# Interface mutations in a minibinder against a Chryseobacterium cupin

The target is a cupin domain-containing protein from Chryseobacterium.

Target sequence: MSTSINNYIVKTEQKEWQPLIEKGIHYEGIFVKSLKFDPEQNRSTTILLKFEPGASYPYHNHPAGEELFILEGDAVIAGGNLKKGDYLYTPPSFKHSVTSENGCIILFIVPEEVEIL

Starting minibinder sequence: MLSIEEQIAETLRRIIRVLKRMLRKSSGKDAEYVRKNIRFYEEALKNPGNVDLQAVLDKYFLFMMQGGGDFDPEDEEELRQLVVRLVKLIIELN

Folding the sequences together gives this model.
């Protein structure tokens, strides 16, 4: 096995969930694991978020869009119901929130800088 | 000319120096968090030829997320540049 590929493998079960904090704001009931951090951009471009039951992420915008995949549980995003195995692409500048009555784990791919509203 | 491993060791020493400067400007929970990061890089310095890339990226991600903007911006930018250099050197070594 090449040692070079091992530099890029992320064993997510070996990471601890961390409280989500963005620009000093703590998002109650939401936890993060960084899967792909880019120090040049000073941001993670791929993350896992865990929502405790009843947690929500408020209204926001992604100027370059966002891809996500539901790994566990269920979520409501822009009025749509998603569950394990569902995929969503939100186009650039499509504002939305994320809520989860029963809790969920979501993979997010955010290729460009987030626009703060 | 320094080997890649020697360049990693030098970069780690520079990271530790920046963090110690940030520590002198910090108090309370911020200072404890900075001390945890110093310990991480000091441990990495013991074996600069075997620094775990994902551990560095994860440690820095957490540091930036919890930093809250309270640190001196010049120190933060210097730290970011050194972490970028460290990551590039680790990739080059392997």
């Amino acid at each position: 096995m090449s040692t070079s590929i091992n530099n890029y493998i992320v064993k997510t079960e070996q990471k601890e969930w961390q409280p989500l904090i963005e620009k000093g704001i703590h998002y109650e009931g939401i936890f993060v694991k960084s899967l792909k951090f880019d120090p040049e951009q000073n941001r993670s471009t791929t993350i896992l978020l865990k929502f405790e039951p009843g947690a929500s992420y408020p209204y926001h915008n992604h100027p370059a869009g966002e891809e996500l995949f539901i790994l566990e549980g269920d979520a409501v995003i822009a009025g749509g119901n998603l569950k394990k195995g569902d995929y969503l692409y939100t186009p650039p500048s499509f504002k939305h929130s994320v809520t989860s009555e029963n809790g969920c784990i979501i993979l997010f791919i955010v290729p460009e800088e987030v626009e703060i509203l | 000319m320094l080997s890649i491993e020697e360049q990693i060791a030098e970069t780690l020493r520079r990271i530790i120096r920046v963090l110690k400067r940030m520590l002198r400007k910090s108090s309370g929970k911020d200072a404890e968090y900075v001390r945890k990061n110093i310990r991480f890089y000091e441990e990495a310095l013991k074996n600069p030829g075997n620094v775990d890339l994902q551990a560095v990226l994860d440690k820095y991600f957490l540091f930036m997320m919890q930093g809250g903007g309270d640190f001196d911006p010049e120190d933060e930018e210097e730290l970011r540049q050194l972490v970028v250099r460290l990551v590039k050197l680790i990739i080059e070594l392997n």

All structures and all effects on binding described here are computational predictions, and none has been measured.

## The contact faces of helices 3 and 4

The first mutant changes binder Asp58 to Ser, Met65 to Ala and Val87 to Thr, and is predicted to be deleterious. On helix 3, Asp58 originally forms a salt bridge with target Lys15, and Met65 rests against target Ile21 and Val32; on helix 4, Val87 only grazes target Pro39. The mutant cannot be placed reliably on the target, so lost charge pairing and hydrophobic contact are only plausible causes. The starting sequence remains the working design.

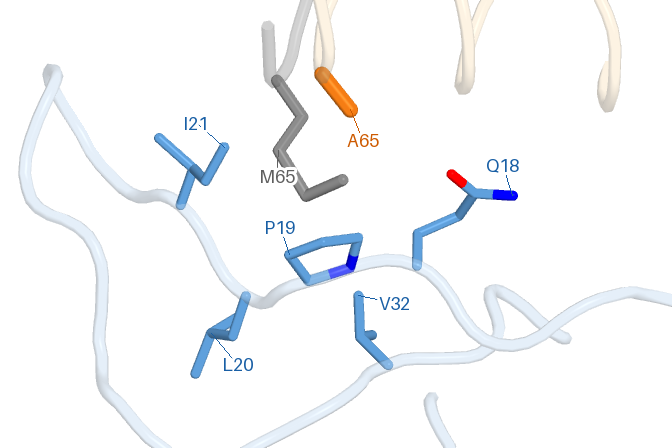
Binder Met65 to Ala near target Ile21 and Val32, with the old side chain in gray, the new one in orange and target residues in blue. The close-ups each come from a single predicted structure, whose polar contacts are dashed; the discussion ignores those that don't recur across predictions.

With binder Leu57 to Glu, Asp58 to Trp and Arg80 to Leu, computed binding goes down sharply. Leu57 normally lies against target Phe37 and Pro39, while Arg80, on helix 4, hydrogen-bonds to the backbone of target Pro39 and touches target Asn42. No dependable bound structure emerges, but a carboxylate would suit that nonpolar patch poorly, and neither Trp nor Leu can reproduce the polar interaction it replaces.

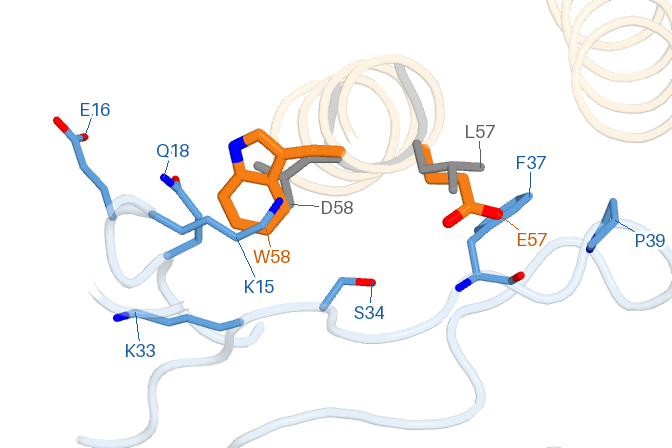
Binder Asp58 to Trp and Leu57 to Glu, with target Lys15, Phe37 and Pro39.

Changing binder Met65 to Phe and Arg80 to Tyr is predicted to be strongly deleterious. Both mutations exchange a flexible chain for a rigid ring, which may fit badly beside target Ile21 and Val32 or fail to reach the backbone of target Pro39. The mutant's placement is too uncertain to test either idea.

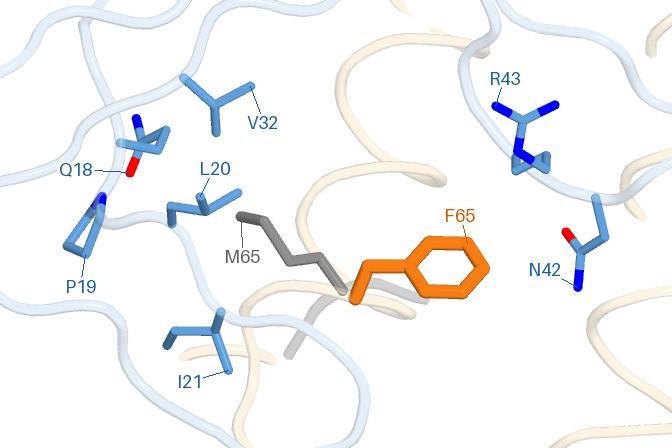
Binder Met65 to Phe, with target Leu20, Ile21 and Val32.

Binder Leu57 to Ala, Met65 to Leu and Arg80 to Lys together bring a large fall in computed binding. Each keeps its broad chemical class but shortens the side chain, which suggests that reach and shape matter around target Phe37, Pro39 and Ile21. The bound arrangement is again unresolved, and no single mutation can be blamed.

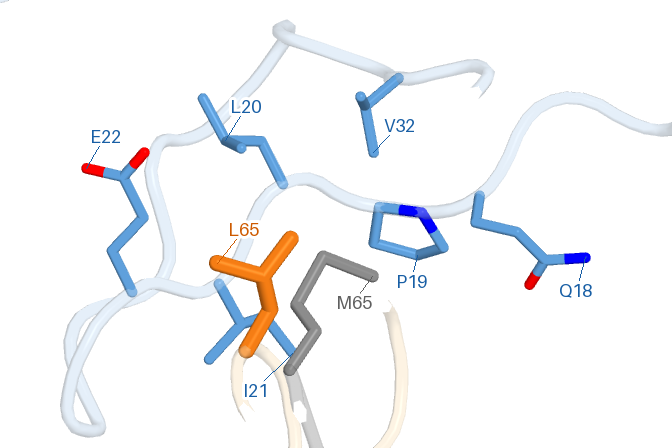
Binder Met65 to Leu beside target Leu20, Ile21 and Val32.

The mutant with binder Arg24 to Ala and Leu53 to Lys is predicted to be neutral. Position 24, on helix 1, has no persistent contact in either form. On helix 3, Lys53 still lies against target Asn7 and gains a hydrogen bond to its backbone as binder Gln54 loses one, so the effects may cancel. New contacts from binder Arg80 to target Pro39 and binder Ile91 to target Asn7 bring no net gain, and the working design is unchanged.

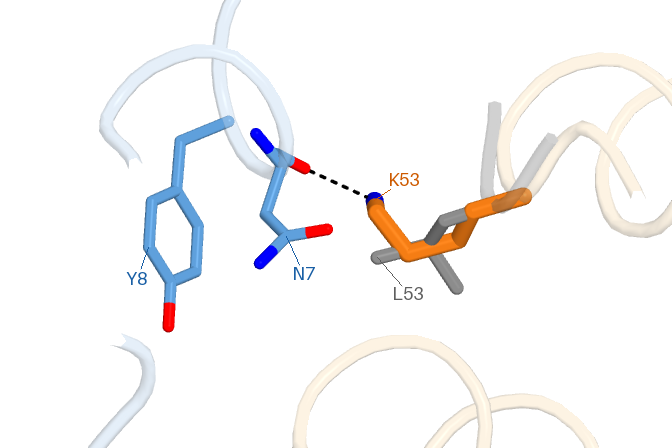
Binder Leu53 to Lys, with target Asn7 and Tyr8.

## The middle of helix 3

Binder Tyr60 to Ala is predicted to be beneficial. The tyrosine contacts target Phe37 and Asn42 and hydrogen-bonds to the latter, whereas alanine keeps only the Phe37 contact. New packing appears elsewhere: binder Met64, Met65 and Val87 settle against target Phe37, Gln18 and Pro39, respectively. The bulky ring may have been holding the surfaces apart, at a cost greater than its hydrogen bond repaid. Ala60 enters the working design.

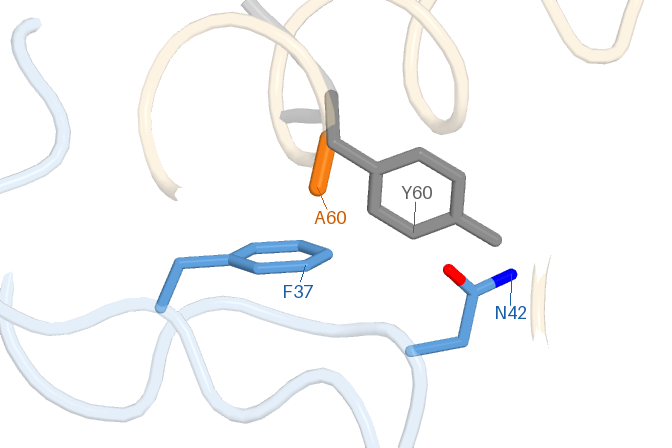
Binder Tyr60 to Ala beside target Phe37 and Asn42.

Mutating binder Asp58 to Tyr lowers computed binding. Tyrosine lies along target Lys15 but has no charge with which to keep the salt bridge, probably part of the cost. Binder Met65 also leaves target Gln18 and Val32, and binder Arg80 loses its hydrogen bond to the backbone of target Pro39.

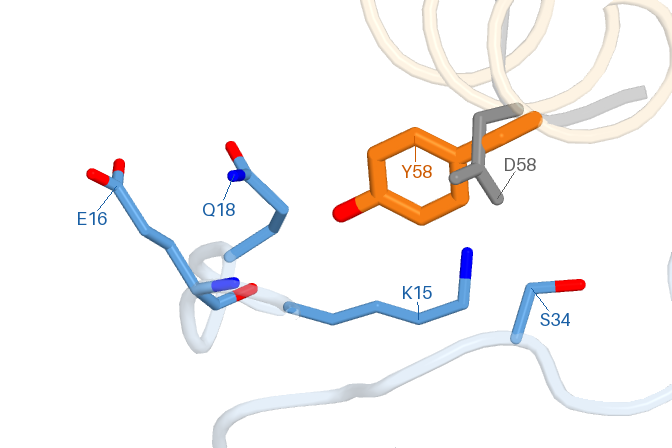
Binder Asp58 to Tyr, with target Lys15, Glu16 and Gln18.

## The end of helix 4 and the central interface

Binder Leu93 to Asn leaves computed binding about the same. Neither side chain engages the target steadily from this end of helix 4. The neighbouring binder Asn94 trades a backbone hydrogen bond with target Thr3 for a hydrogen bond to target Asn7, apparently an even exchange. The mutation is not retained.

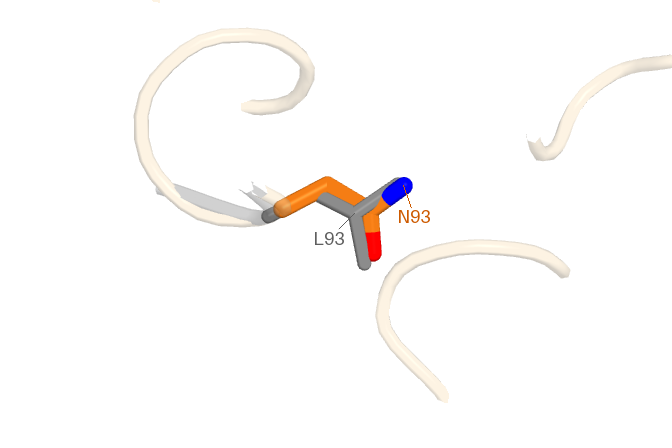
Binder Leu93 to Asn, with no target residue near enough to draw.

The combination of binder Leu57 to Gln and Val84 to Asn is predicted to be deleterious. Gln57 only brushes target Phe37 and gives up target Pro39, while Asn84, on helix 4, keeps target Pro39 but loses Glu40. Binder Gln54, Met64 and Met65 shed contacts too. Polar amides seem poor substitutes for hydrocarbon here, though their separate effects are unknown.

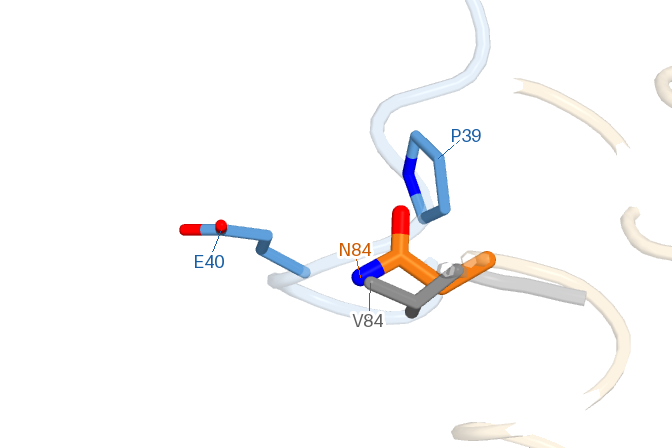
Binder Val84 to Asn beside target Pro39 and Glu40.

For binder Asp58 to Ser, Leu62 to Gln and Met64 to Ala, computed binding goes down. Serine forfeits the salt bridge to target Lys15, and Gln62 scarcely reaches target Gln18, against which the leucine rested. Ala64 still meets target Phe37 and Asn42, making the other mutations likelier causes, although binder Asn94 also loses its backbone bond to target Thr3.

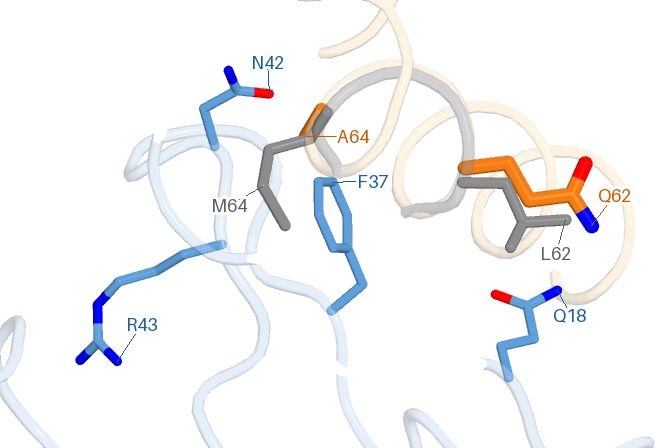
Binder Met64 to Ala and Leu62 to Gln, with target Gln18, Phe37 and Asn42.

Binder Phe61 to Arg is predicted to be strongly deleterious. The phenyl ring projects from helix 3 into a site formed by target Val32, Ser34, Phe37 and Ser44, and with arginine there is no trustworthy model of the complex. This single mutation marks Phe61 as a likely anchor, whose partly hydrophobic site accommodates a charged group poorly.

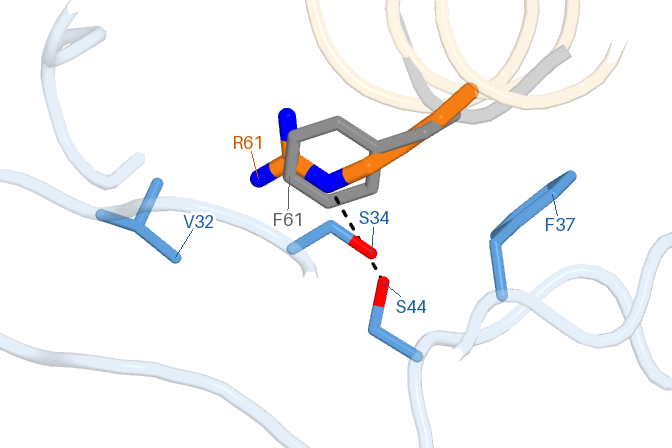
Binder Phe61 to Arg among target Val32, Ser34, Phe37 and Ser44.

Changing binder Leu93 to Tyr is predicted to be neutral and is not carried forward. The ring finds no lasting partner on the target, consistent with a tolerant position outside the interface.

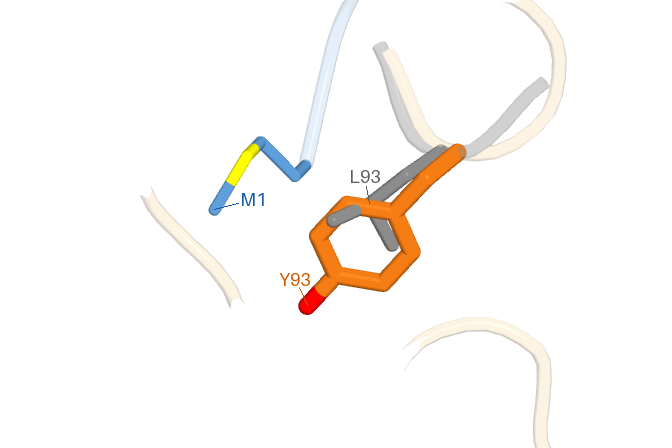
Binder Leu93 to Tyr, with target Met1.

When binder Phe61 to His, Arg80 to Glu and Glu92 to Lys are combined, computed binding drops steeply. His61 hydrogen-bonds to target Ser34 and still touches Phe37, but loses target Val32 and Ser44. Glu80 cannot donate the hydrogen bonds that arginine makes to the backbone of target Pro39 and Glu40, and may be repelled by the latter. Lys92 gives up only a glancing contact with target Met1. The losses at binder positions 61 and 80 probably dominate, alongside the separation of binder Met65 from target Ile21.

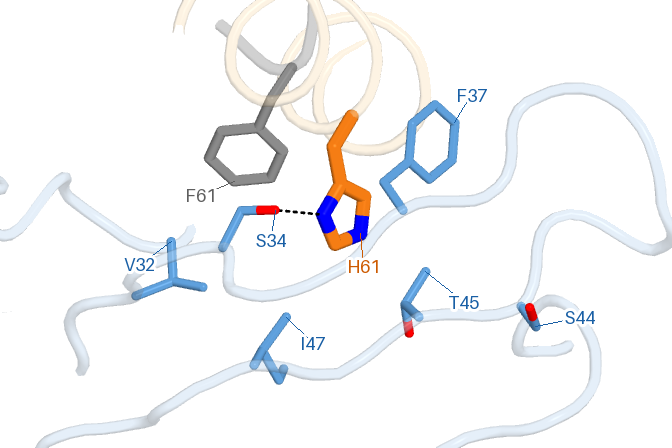
Binder Phe61 to His, with target Val32, Ser34, Phe37 and Ser44.

Binder Leu53 to Met with Leu57 to Gly is predicted to be deleterious. Met53 preserves the contacts with target Asn7 and Tyr8, but Gly57 loses target Pro39 and hardly meets Phe37. Binder Met64 and Arg80 also lose contacts with that patch. Glycine is the likelier cause, since it removes nonpolar surface and tends to destabilize helices.

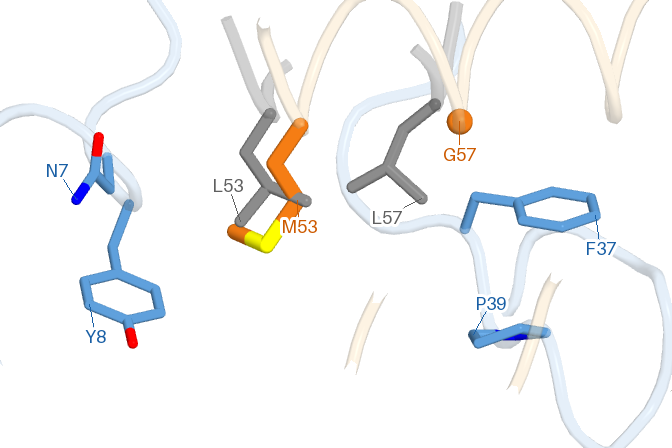
Binder Leu53 to Met and Leu57 to Gly, with target Asn7, Tyr8, Phe37 and Pro39.

In the mutant with binder Ala60 to Val and Glu92 to Arg, computed binding falls. Val60 still touches target Phe37, and Arg92 loses the marginal contact with target Met1. Binder Gln66 gains a hydrogen bond to target Gln18, but binder Met65 leaves target Gln18 and Val32, and binder Arg80 releases the backbone of target Pro39. As with tyrosine, bulk at position 60 may hinder close approach, though Arg92 could contribute.

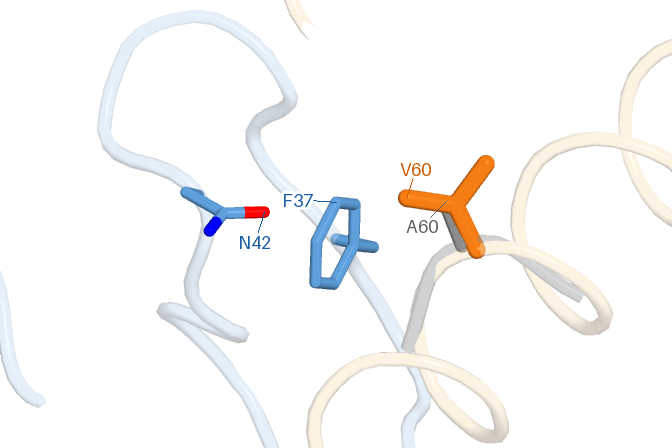
Binder Ala60 to Val beside target Phe37 and Asn42.

## Helix 3 and the binder's periphery

Binder Lys59 to Arg together with Met64 to Lys raises computed binding. Position 59 has no stable contact before or after, and Lys64 keeps target Asn42 while leaving Phe37. Binder Arg80 gains a salt bridge to target Glu40 in place of its bond to the Pro39 backbone, and binder Met65 and Asn94 lose contacts with target Gln18 and Thr3, respectively. The new charge pair may outweigh these losses, but neither mutation can be credited alone. Both join the working design.

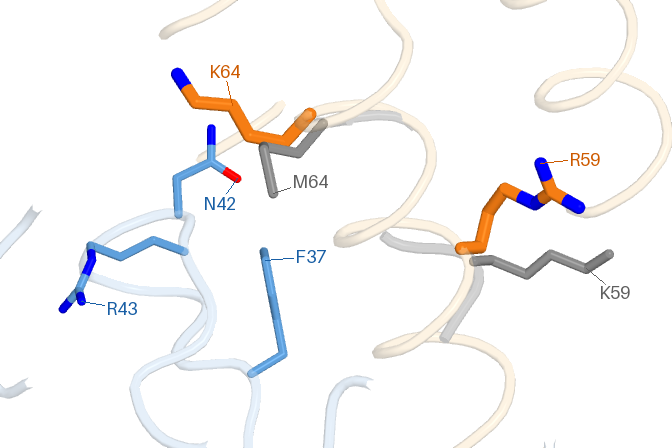
Binder Met64 to Lys and Lys59 to Arg, with target Phe37, Asn42 and Arg43.

The mutant carrying binder Gly67 to Leu, Asp70 to Leu and Glu92 to Gln is predicted to be beneficial. These positions lie in helix 3, the following loop and helix 4, and none holds a target contact before or after, so contacts do not explain the gain. Replacing a helical glycine or removing negative charge might help indirectly. All three mutations are kept.

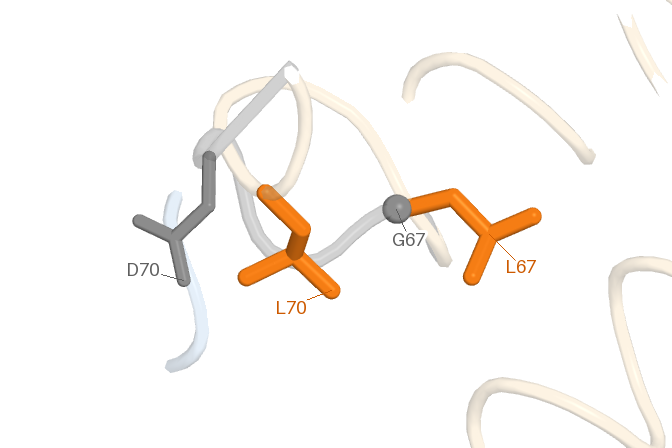
Binder Gly67 to Leu and Asp70 to Leu, with no target residue close enough to show.

With binder Leu57 to Asp and Phe61 to Ile, computed binding goes down by a wide margin. Both new residues touch target Phe37, but Asp57 loses target Pro39, and Ile61 loses target Val32, Ser34 and Ser44. Binder Gln54, Leu62 and Met65 also lose contacts. A charge on the nonpolar patch and an underfilled aromatic site plausibly loosen much of helix 3.

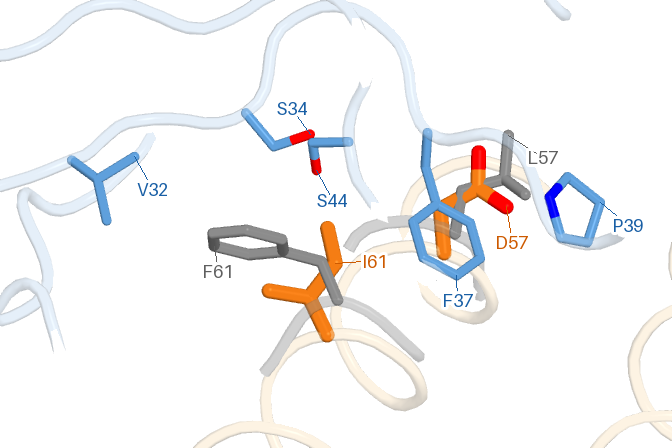
Binder Phe61 to Ile and Leu57 to Asp, with target Val32, Ser34, Phe37 and Pro39.

Binder Ser3 to Thr is predicted to be neutral. This conservative change lies in a loop near the amino terminus, where neither residue maintains contact with the target, and the working design keeps serine.

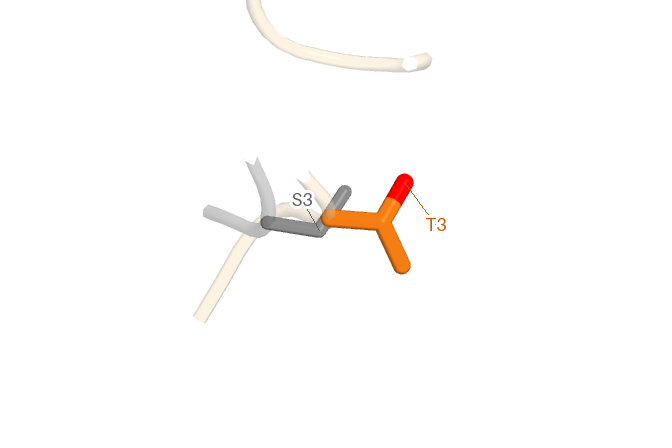
Binder Ser3 to Thr, with no target residue within drawing range.

## What the target asks of a binder

The best design carries Lys59 to Arg, Tyr60 to Ala, Met64 to Lys, Gly67 to Leu, Asp70 to Leu and Glu92 to Gln. Its computed binding is far better than that of the starting design, and its interface is modelled with confidence.

Final sequence: MLSIEEQIAETLRRIIRVLKRMLRKSSGKDAEYVRKNIRFYEEALKNPGNVDLQAVLDRAFLFKMQLGGLFDPEDEEELRQLVVRLVKLIIQLN

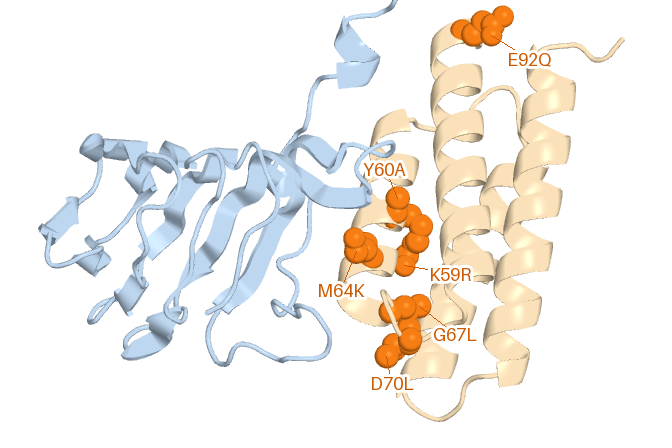
The final complex, with the target in pale blue, the binder in pale orange and side chains that differ from the start as orange spheres.

The predictions favor a nonpolar core on binder helix 3: Phe61 in the site lined by target Val32, Ser34, Phe37 and Ser44, Leu57 on target Phe37 and Pro39, and Met65 on target Leu20, Ile21 and Val32. Binder Val84 and Val87 cover target Pro39 from helix 4. Around this core they favor complementary polar groups, with binder Asp58 paired to target Lys15, binder Lys88 to target Glu40, and binder Arg80 and Gln54 hydrogen-bonded to the backbones of target Glu40 and Asn7. Among these residues, only Phe61 and Asp58 are tested by single mutations.

Binder position 60 does best with a small alanine. Lys64, which hydrogen-bonds to the backbone of target Asn42 in the final model, is favored in company with Arg59, and binder Leu67, Leu70 and Gln92 help as a group without direct contact. The predictions argue against polar or very small residues at binder position 57, loss of the acid at 58, added bulk at 60, and replacement of Phe61, Met65 or Arg80.